This notebook follows a minibinder against a DUF424 domain-containing protein from the salt-loving archaeon Halarchaeum. Every structure and every binding outcome below was computed; none was measured.

Target sequence: MSVRLTERRTDRGLLVAAADTGIVGETYDNGTVSVTVEASFYGDADAETTADELTESLGRASVANLVGDVAVTTAVDAGYVDEATVVDLGGVPHAQYLRM

Starting design: QKVKIILEVEEEIVEELLNIFKKIAEKFKDKGEKIIVKREDKNHISVEPDKKNIAYHAVLQVIIDYWHGGADGSGGDSKKVIKKIKKFVDSIR

Here is the predicted structure of the unmutated complex.
Amino acid sequence: MSVRLTERRTDRGLLVAAADTGIVGETYDNGTVSVTVEASFYGDADAETTADELTESLGRASVANLVGDVAVTTAVDAGYVDEATVVDLGGVPHAQYLRM
Amino acid sequence: QKVKIILEVEEEIVEELLNIFKKIAEKFKDKGEKIIVKREDKNHISVEPDKKNIAYHAVLQVIIDYWHGGADGSGGDSKKVIKKIKKFVDSIR
């Protein structure tokens, strides 16, 4: 399965945003927080790529924002995200990590 | 799993961003989460959430939105960044 992946260089390091291709454009809400999976942040069709490319990108990331089963599982399996910090957004996982 | 996150912030907006983190702490206090928020100096804010709590997620979302706004070449306007962040925090239930 594919993900959309965007890398942004910031003053503080590399920001990686990734989401499962199939959920881009959707809004998810778990009663406490609501997240819209915006293409302007996670990537449009030109940003479509593979879980392997996401793994490599995460290795360079100072901060990451990940939405969807493929994106989040990729990060957990690679050791970048602690599964205990994954938030359920009403059926879709959301994970963020910060390299200090 | 308490963590301490130290964020470097432009002096011109540090108080606004500090108040945003304090609002997160206030919203989650009624849910039983204690989040320590301090201004460490003129350019640094510290935020101390628990990694197992949804408040940690909200804190990281603000940080990421702040970093994203700084990376946006067309929109590097801090008032747009702060407005977006306030909308997110105001929406927290």

The starting design placed most of its contacts on its second helix. There, histidine 57, leucine 60 and glutamine 61 met the target strand running from His94 to Leu98, while isoleucine 64 and histidine 68 reached the target's Phe41. Tryptophan 67 covered the target's Arg12, Val63 and Leu98, and alanine 71 touched its Thr10. At the edges, the binder's phenylalanine 28, isoleucine 54 and arginine 93 lined the target loop around Gly31, Thr32 and Val33, and isoleucine 5 on the first strand rested against Leu98. Each design below was built from the best design so far and compared with it.

## Design 1: positions 57 and 67

Two substitutions were made on helix 2: histidine 57 to glutamate and tryptophan 67 to valine. Histidine 57 had nestled against the target's Val87, His94 and Gln96 and hydrogen-bonded to the latter two; tryptophan 67 had covered Arg12, Val63 and Leu98. The pair was predicted to be strongly deleterious, and the best design so far was kept. No trustworthy pose emerged, so there were no new contacts to read. Glutamate's negative charge may have been a poor substitute for an aromatic ring, but the pair was not separated.

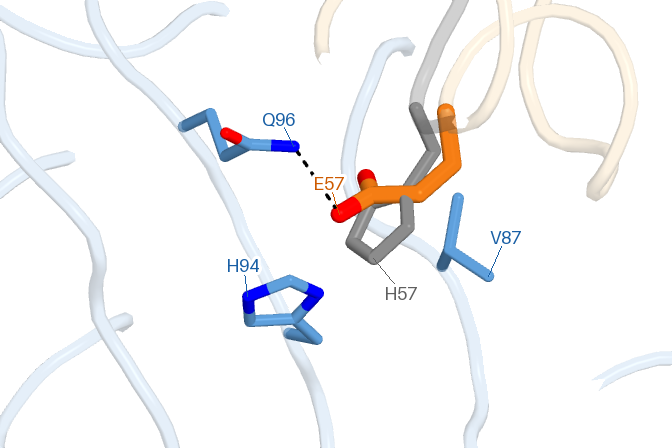
Close-up of histidine 57 to glutamate, with the old side chain gray, the new one orange and the target's Val87, His94 and Gln96 blue. Throughout, dashed lines are the polar contacts of just the one model drawn; the discussion ignores those that don't recur across predictions.

## Design 2: positions 60 and 71

Leucine 60 to phenylalanine was combined with alanine 71 to serine, both on helix 2. Leucine 60 had sat against the target's Gln96 and Leu98, and alanine 71 against its Thr10. Together they were predicted to destabilize the complex severely, so neither was carried forward. The model gave no reliable placement. The larger ring at position 60 may not have fitted where leucine did.

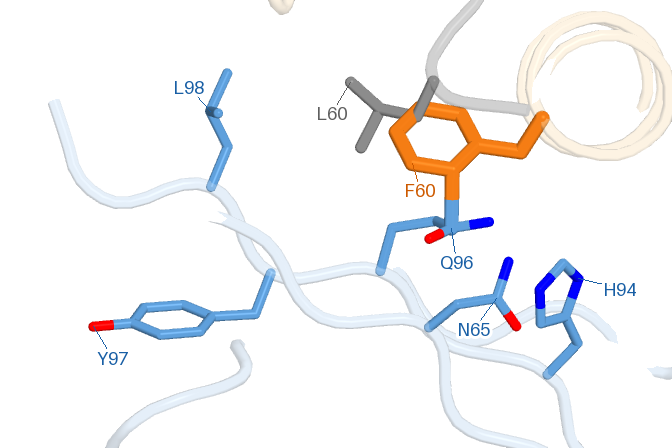
Close-up of leucine 60 to phenylalanine, with the target's Asn65, His94, Gln96, Tyr97 and Leu98.

## Design 3: positions 64 and 92

Here the substitutions were isoleucine 64 to methionine, on helix 2, and isoleucine 92 to threonine, near the binder's end. Isoleucine 64 had touched the target's Phe41, Val63 and Gln96; isoleucine 92 had only grazed Thr32 and Val33. The design was predicted to be deleterious, and the earlier one stood. Methionine 64 still met Phe41 and Val63 and added Leu15, Ala64 and Asn65, but lost Gln96, as did histidine 57 in its packing. Threonine 92 touched as little as before. These contacts do not clearly explain the drop.

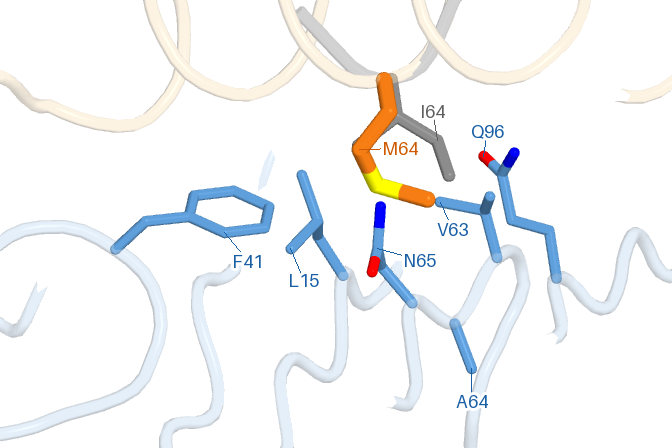
Close-up of isoleucine 64 to methionine, with the target's Leu15, Phe41, Val63, Ala64, Asn65 and Gln96.

## Design 4: positions 28 and 31

On helix 1, phenylalanine 28 became glutamine and lysine 31 became histidine. Phenylalanine 28 had rested on the target's Thr32, which lysine 31 barely reached. The prediction was again deleterious, and both substitutions were dropped. Glutamine 28 now made only marginal contact with Thr32, and histidine 31 did no more than lysine had. Losing the phenylalanine's broad nonpolar surface is a plausible cause.

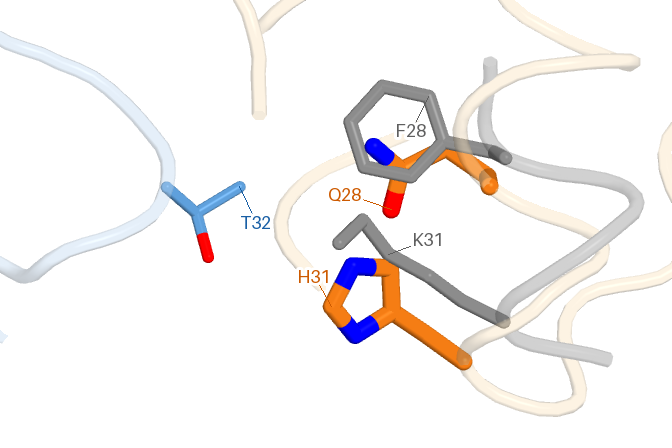
Close-up of phenylalanine 28 to glutamine and lysine 31 to histidine, with the target's Thr32.

## Design 5: positions 8 and 54

Glutamate 8 to tryptophan, on strand 1, was paired with isoleucine 54 to arginine, on helix 2. Glutamate 8 had held the target's Arg12 through its backbone, while isoleucine 54 had lain against Thr32 and Val33. This combination was predicted to be strongly deleterious and was not kept. No dependable pose was found. Arginine's charge was probably unwelcome beside the nonpolar Val33, though tryptophan 8 may have contributed.

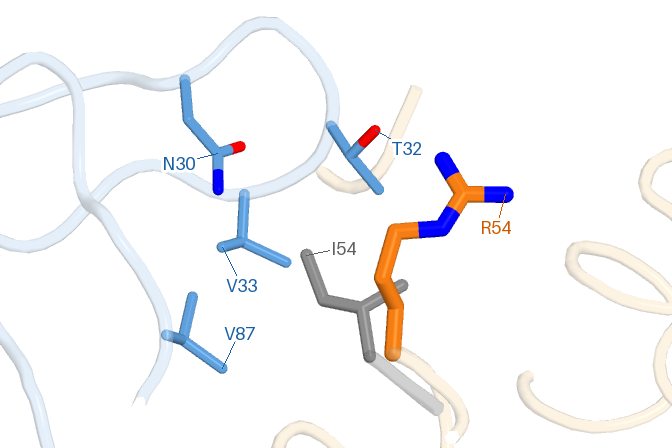
Close-up of isoleucine 54 to arginine, the variant laid onto the earlier design's pose, with the target's Asn30, Thr32, Val33 and Val87.

## Design 6: position 60

Leucine 60 to tryptophan was tested alone. The leucine was still the one contacting the target's Gln96 and Leu98. This single substitution was predicted to destabilize the complex severely, leaving the best design so far unchanged. Once more the model offered no pose worth interpreting. Since nothing else had changed, the loss belongs to tryptophan 60, whose bulk probably could not be accommodated.

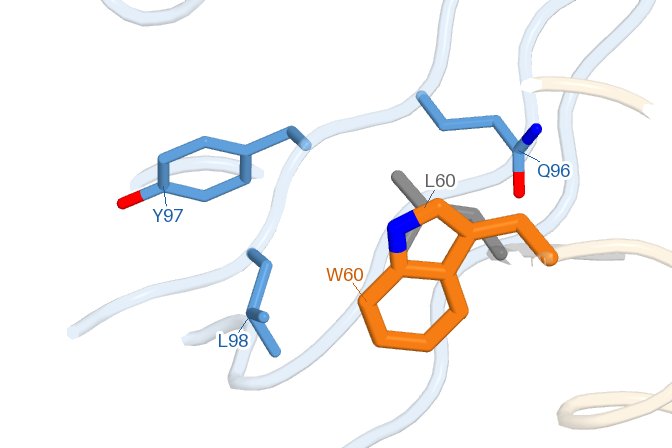
Close-up of leucine 60 to tryptophan, with the target's Gln96, Tyr97 and Leu98.

## Design 7: positions 51 and 93

Two loop residues changed: lysine 51 to glutamine and arginine 93 to leucine. Lysine 51 had touched the target's Thr85. Arginine 93 had leaned on Gly31 and shared a backbone-to-backbone hydrogen bond with Thr32. The outcome was predicted to be strongly deleterious, and neither was retained. Without a credible pose, the contacts cannot say which substitution mattered, or why.

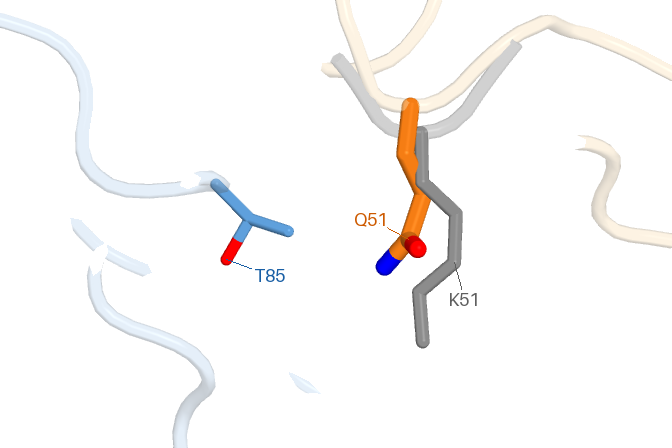
Close-up of lysine 51 to glutamine, the variant laid onto the earlier design's pose, with the target's Thr85.

## Design 8: positions 5 and 93

Isoleucine 5 to aspartate, on strand 1, accompanied arginine 93 to phenylalanine. Isoleucine 5 had rested against the target's Leu98; arginine 93 had its contacts with Gly31 and Thr32. Together they were predicted to be strongly deleterious and were set aside. The pose was again unreliable. A negative charge facing the nonpolar Leu98 is a likely problem, but phenylalanine 93 cannot be cleared.

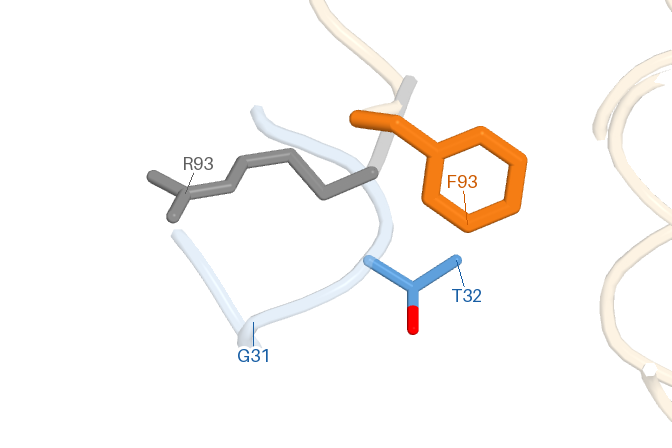
Close-up of arginine 93 to phenylalanine, the variant laid onto the earlier design's pose, with the target's Gly31 and Thr32.

## Design 9: positions 70 and 71

Near the end of helix 2, glycine 70 became lysine and alanine 71 became serine. Glycine 70 had no steady contact with the target, while alanine 71 touched its Thr10. The pair was predicted to be beneficial, and both substitutions were carried forward. Lysine 70 formed a salt bridge with the target's Asp11, and serine 71 stayed against Thr10. Glutamate 8's backbone bond to Arg12 and lysine 51's contact with Thr85 disappeared. The new pairing of opposite charges probably helped.

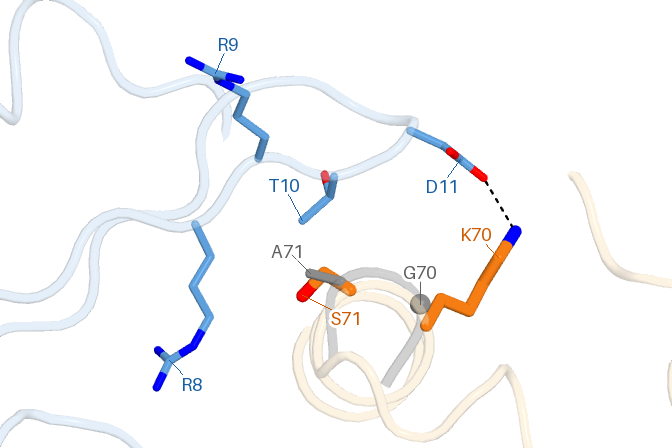
Close-up of glycine 70 to lysine and alanine 71 to serine, with the target's Arg8, Arg9, Thr10 and Asp11.

## Design 10: positions 5 and 70

Isoleucine 5 to valine was joined by lysine 70 to serine. Isoleucine 5 lay against the target's Leu98, and lysine 70 held its salt bridge with Asp11. This design was predicted to be deleterious, so isoleucine 5 and lysine 70 remained. Valine 5 kept the Leu98 contact, but serine 70 merely brushed Arg12, even as lysine 51 regained Thr85. The lost charge pair is the likelier reason.

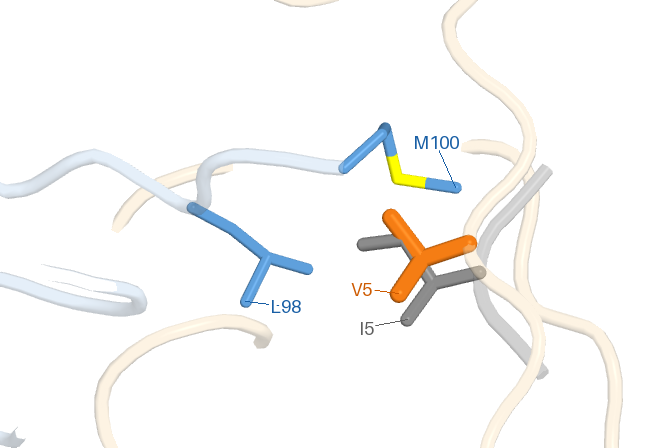
Close-up of isoleucine 5 to valine, with the target's Leu98 and Met100.

## Design 11: position 47

On strand 3, valine 47 was changed to isoleucine. The valine had no steady contact with the target. The substitution was predicted to be neutral and was not carried forward. Isoleucine 47 made no steady contact either, which fits a small nonpolar exchange away from the interface.

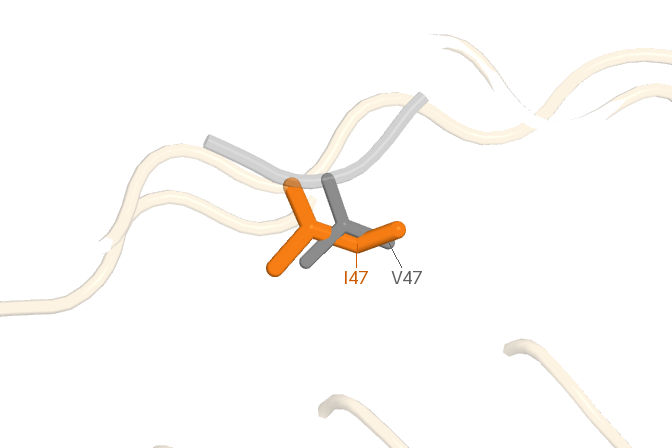
Close-up of valine 47 to isoleucine, where no target residue is close enough to be drawn.

## Design 12: positions 51 and 61

Lysine 51 to glycine was combined with glutamine 61 to tyrosine. In the best design so far, lysine 51 only skimmed the target's Thr85, and glutamine 61 made slight contact with Asn65, His94 and Gln96. The result was predicted to be strongly deleterious, and both were rejected. Glycine 51 touched nothing steadily. Tyrosine 61 pressed on Val35 and His94 and bonded to Gln96 through its backbone, yet lysine 70 lost its salt bridge with Asp11. That loss may have contributed; the tyrosine's own contacts do not explain the result.

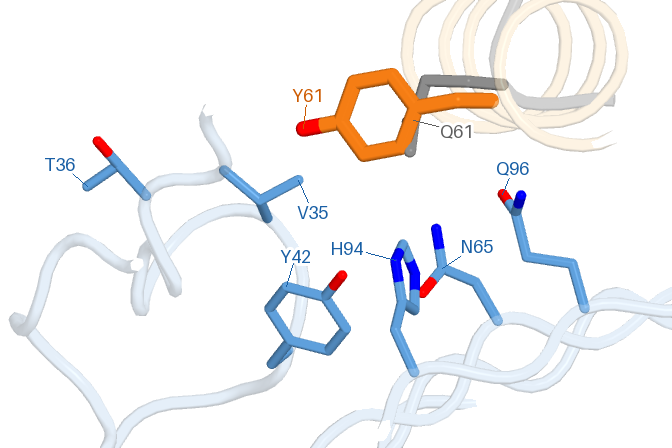
Close-up of glutamine 61 to tyrosine, with the target's Val35, Thr36, Tyr42, Asn65, His94 and Gln96.

## Design 13: positions 28 and 57

Phenylalanine 28 to glutamine returned, now with histidine 57 to tyrosine. Phenylalanine 28 rested on the target's Thr32; histidine 57 touched Val87, His94 and Gln96, with hydrogen bonds to the last two. The pair was predicted to destabilize the complex severely and was discarded. Tyrosine 57 kept those neighbors and hydrogen bonds and added Val33, but glutamine 28 lost steady contact. The whole pose shifted, costing isoleucine 54 its hold on Thr32 and lysine 70 its salt bridge. Tyrosine's extra size may have forced the shift.

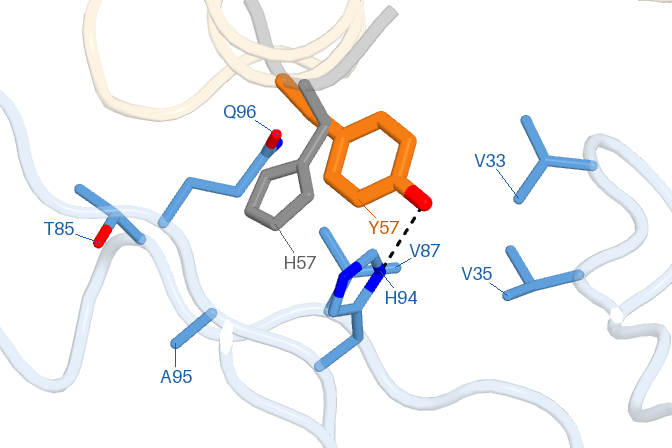
Close-up of histidine 57 to tyrosine, with the target's Val33, Val35, Thr85, Val87, His94, Ala95 and Gln96.

## Design 14: positions 65 and 91

Aspartate 65 to tyrosine, on helix 2, was made with serine 91 to glycine, on helix 3. Aspartate 65 had no steady target contact, and serine 91 barely met Thr32. Together they were predicted to be beneficial, and both were carried forward. Tyrosine 65 now lay against the target's Phe41, while glycine 91 still only grazed Thr32. Elsewhere, isoleucine 64 reached Asn65, serine 71 reached Arg8, and lysine 84 formed a salt bridge with Glu38. An aromatic residue beside Phe41 is a reasonable source of the gain.

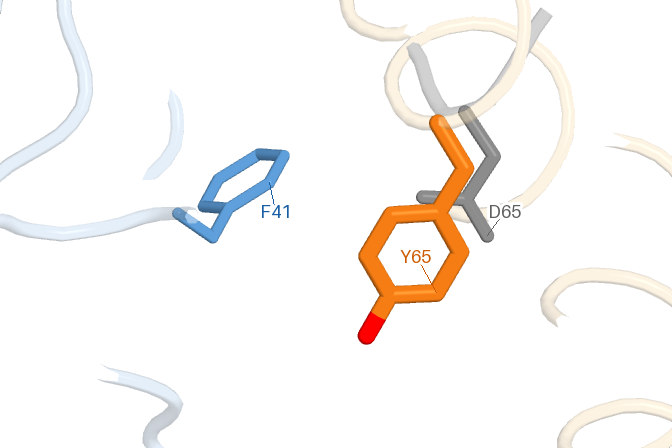
Close-up of aspartate 65 to tyrosine, with the target's Phe41.

## Design 15: positions 61 and 93

Glutamine 61 became asparagine and arginine 93 became glutamate. Glutamine 61 held the target's Gln96 through its backbone; arginine 93 had a salt bridge with Asp29 besides its contacts with Gly31 and Thr32. The combination was predicted to be neutral, and the best design so far stayed in place. Asparagine 61 kept the backbone bond and added one to Asn65. Glutamate 93 kept only the backbone link to Thr32, while isoleucine 54 gained Val87 and aspartate 72 a salt bridge with Arg8. These gains may have offset the lost charge pair.

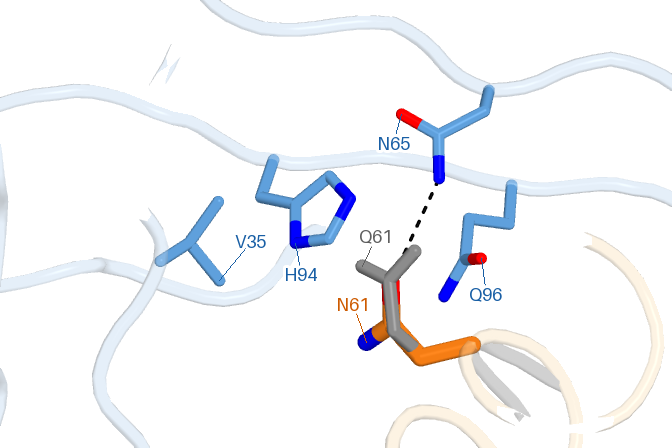
Close-up of glutamine 61 to asparagine, with the target's Val35, Asn65, His94 and Gln96.

## Design 16: position 67

Tryptophan 67 to leucine was made alone on helix 2. The tryptophan covered the target's Thr10, Arg12, Val63 and Leu98. The substitution was predicted to be beneficial and was carried forward. Leucine 67 gave up Leu98 but kept the other three. Isoleucine 6 and histidine 68 gained backbone hydrogen bonds to Arg12 and Arg8, while isoleucine 64 lost Leu15. A smaller nonpolar side chain probably suited this spot better.

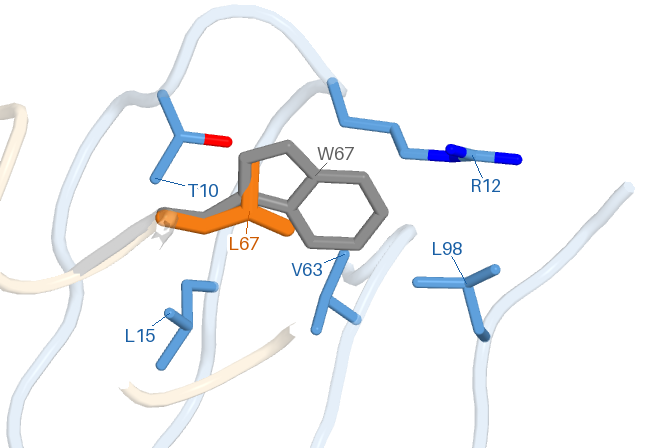
Close-up of tryptophan 67 to leucine, with the target's Thr10, Arg12, Leu15, Val63 and Leu98.

## Design 17: positions 54 and 68

Isoleucine 54 to leucine was paired with histidine 68 to alanine. Isoleucine 54 touched the target's Thr32, Val33 and Val87; histidine 68 lay against Arg8 and Phe41, with a backbone bond to Arg8. The pair was predicted to stabilize the complex, and both were carried forward. Leucine 54 kept all its neighbors, and alanine 68 kept its packing but not the backbone bond. Lysine 31 gained Thr32, isoleucine 64 regained Leu15, and serine 71's side chain bonded to Arg9's backbone. The contacts do not show which substitution helped more.

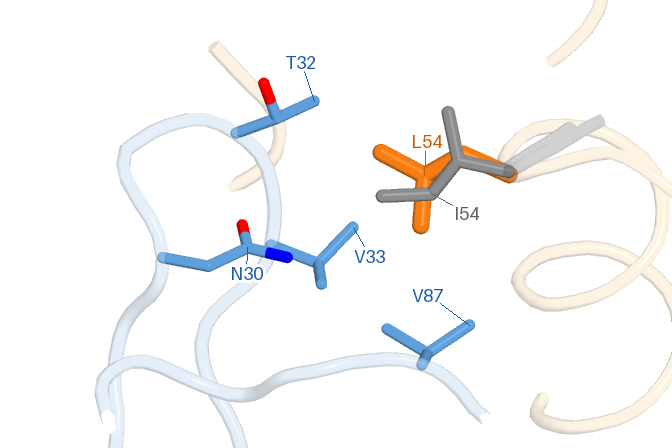
Close-up of isoleucine 54 to leucine, with the target's Asn30, Thr32, Val33 and Val87.

## The final design

The last design was the best overall, and was predicted to bind far better than the starting one. It carried leucine 54, tyrosine 65, leucine 67, alanine 68, lysine 70, serine 71 and glycine 91.

Final design: QKVKIILEVEEEIVEELLNIFKKIAEKFKDKGEKIIVKREDKNHISVEPDKKNLAYHAVLQVIIYYLAGKSDGSGGDSKKVIKKIKKFVDGIR

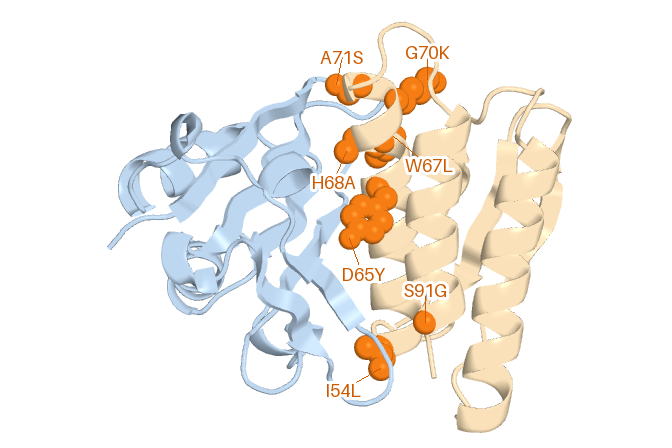
The whole final complex, with the target pale blue, the binder pale orange and the side chains that differ from the start shown as orange spheres.

## What this target wants from a binder

The predictions favor a second helix that is mostly nonpolar where it meets the target, with charge and polarity at its end. Leucine suited position 60, where tryptophan alone was strongly deleterious and phenylalanine failed in a pair. Leucine also suited position 67, where it outdid tryptophan. Position 54 favored a nonpolar side chain near the target's Val33 and Val87; arginine appeared there only in a failed pair. Histidine 57 is best kept, since glutamate and tyrosine both came with severe losses, though never alone.

Beside the target's Phe41, tyrosine 65 and a small alanine 68 were favored, each within a successful pair. Lysine 70 suited the target's Asp11: it arrived with a gain, and its removal came with a loss, again in pairs.

At the edges, the predictions favor keeping phenylalanine 28 against Thr32 and a nonpolar residue at position 5 near Leu98. Position 93 is less settled: leucine and phenylalanine appeared in failed pairs, but glutamate was tolerated alongside asparagine 61. The main things to avoid are oversized rings at position 60, charge facing the nonpolar patches, and the assumption that more contacts mean a better design: methionine 64 and tyrosine 61 both gained neighbors in designs that were predicted to be worse.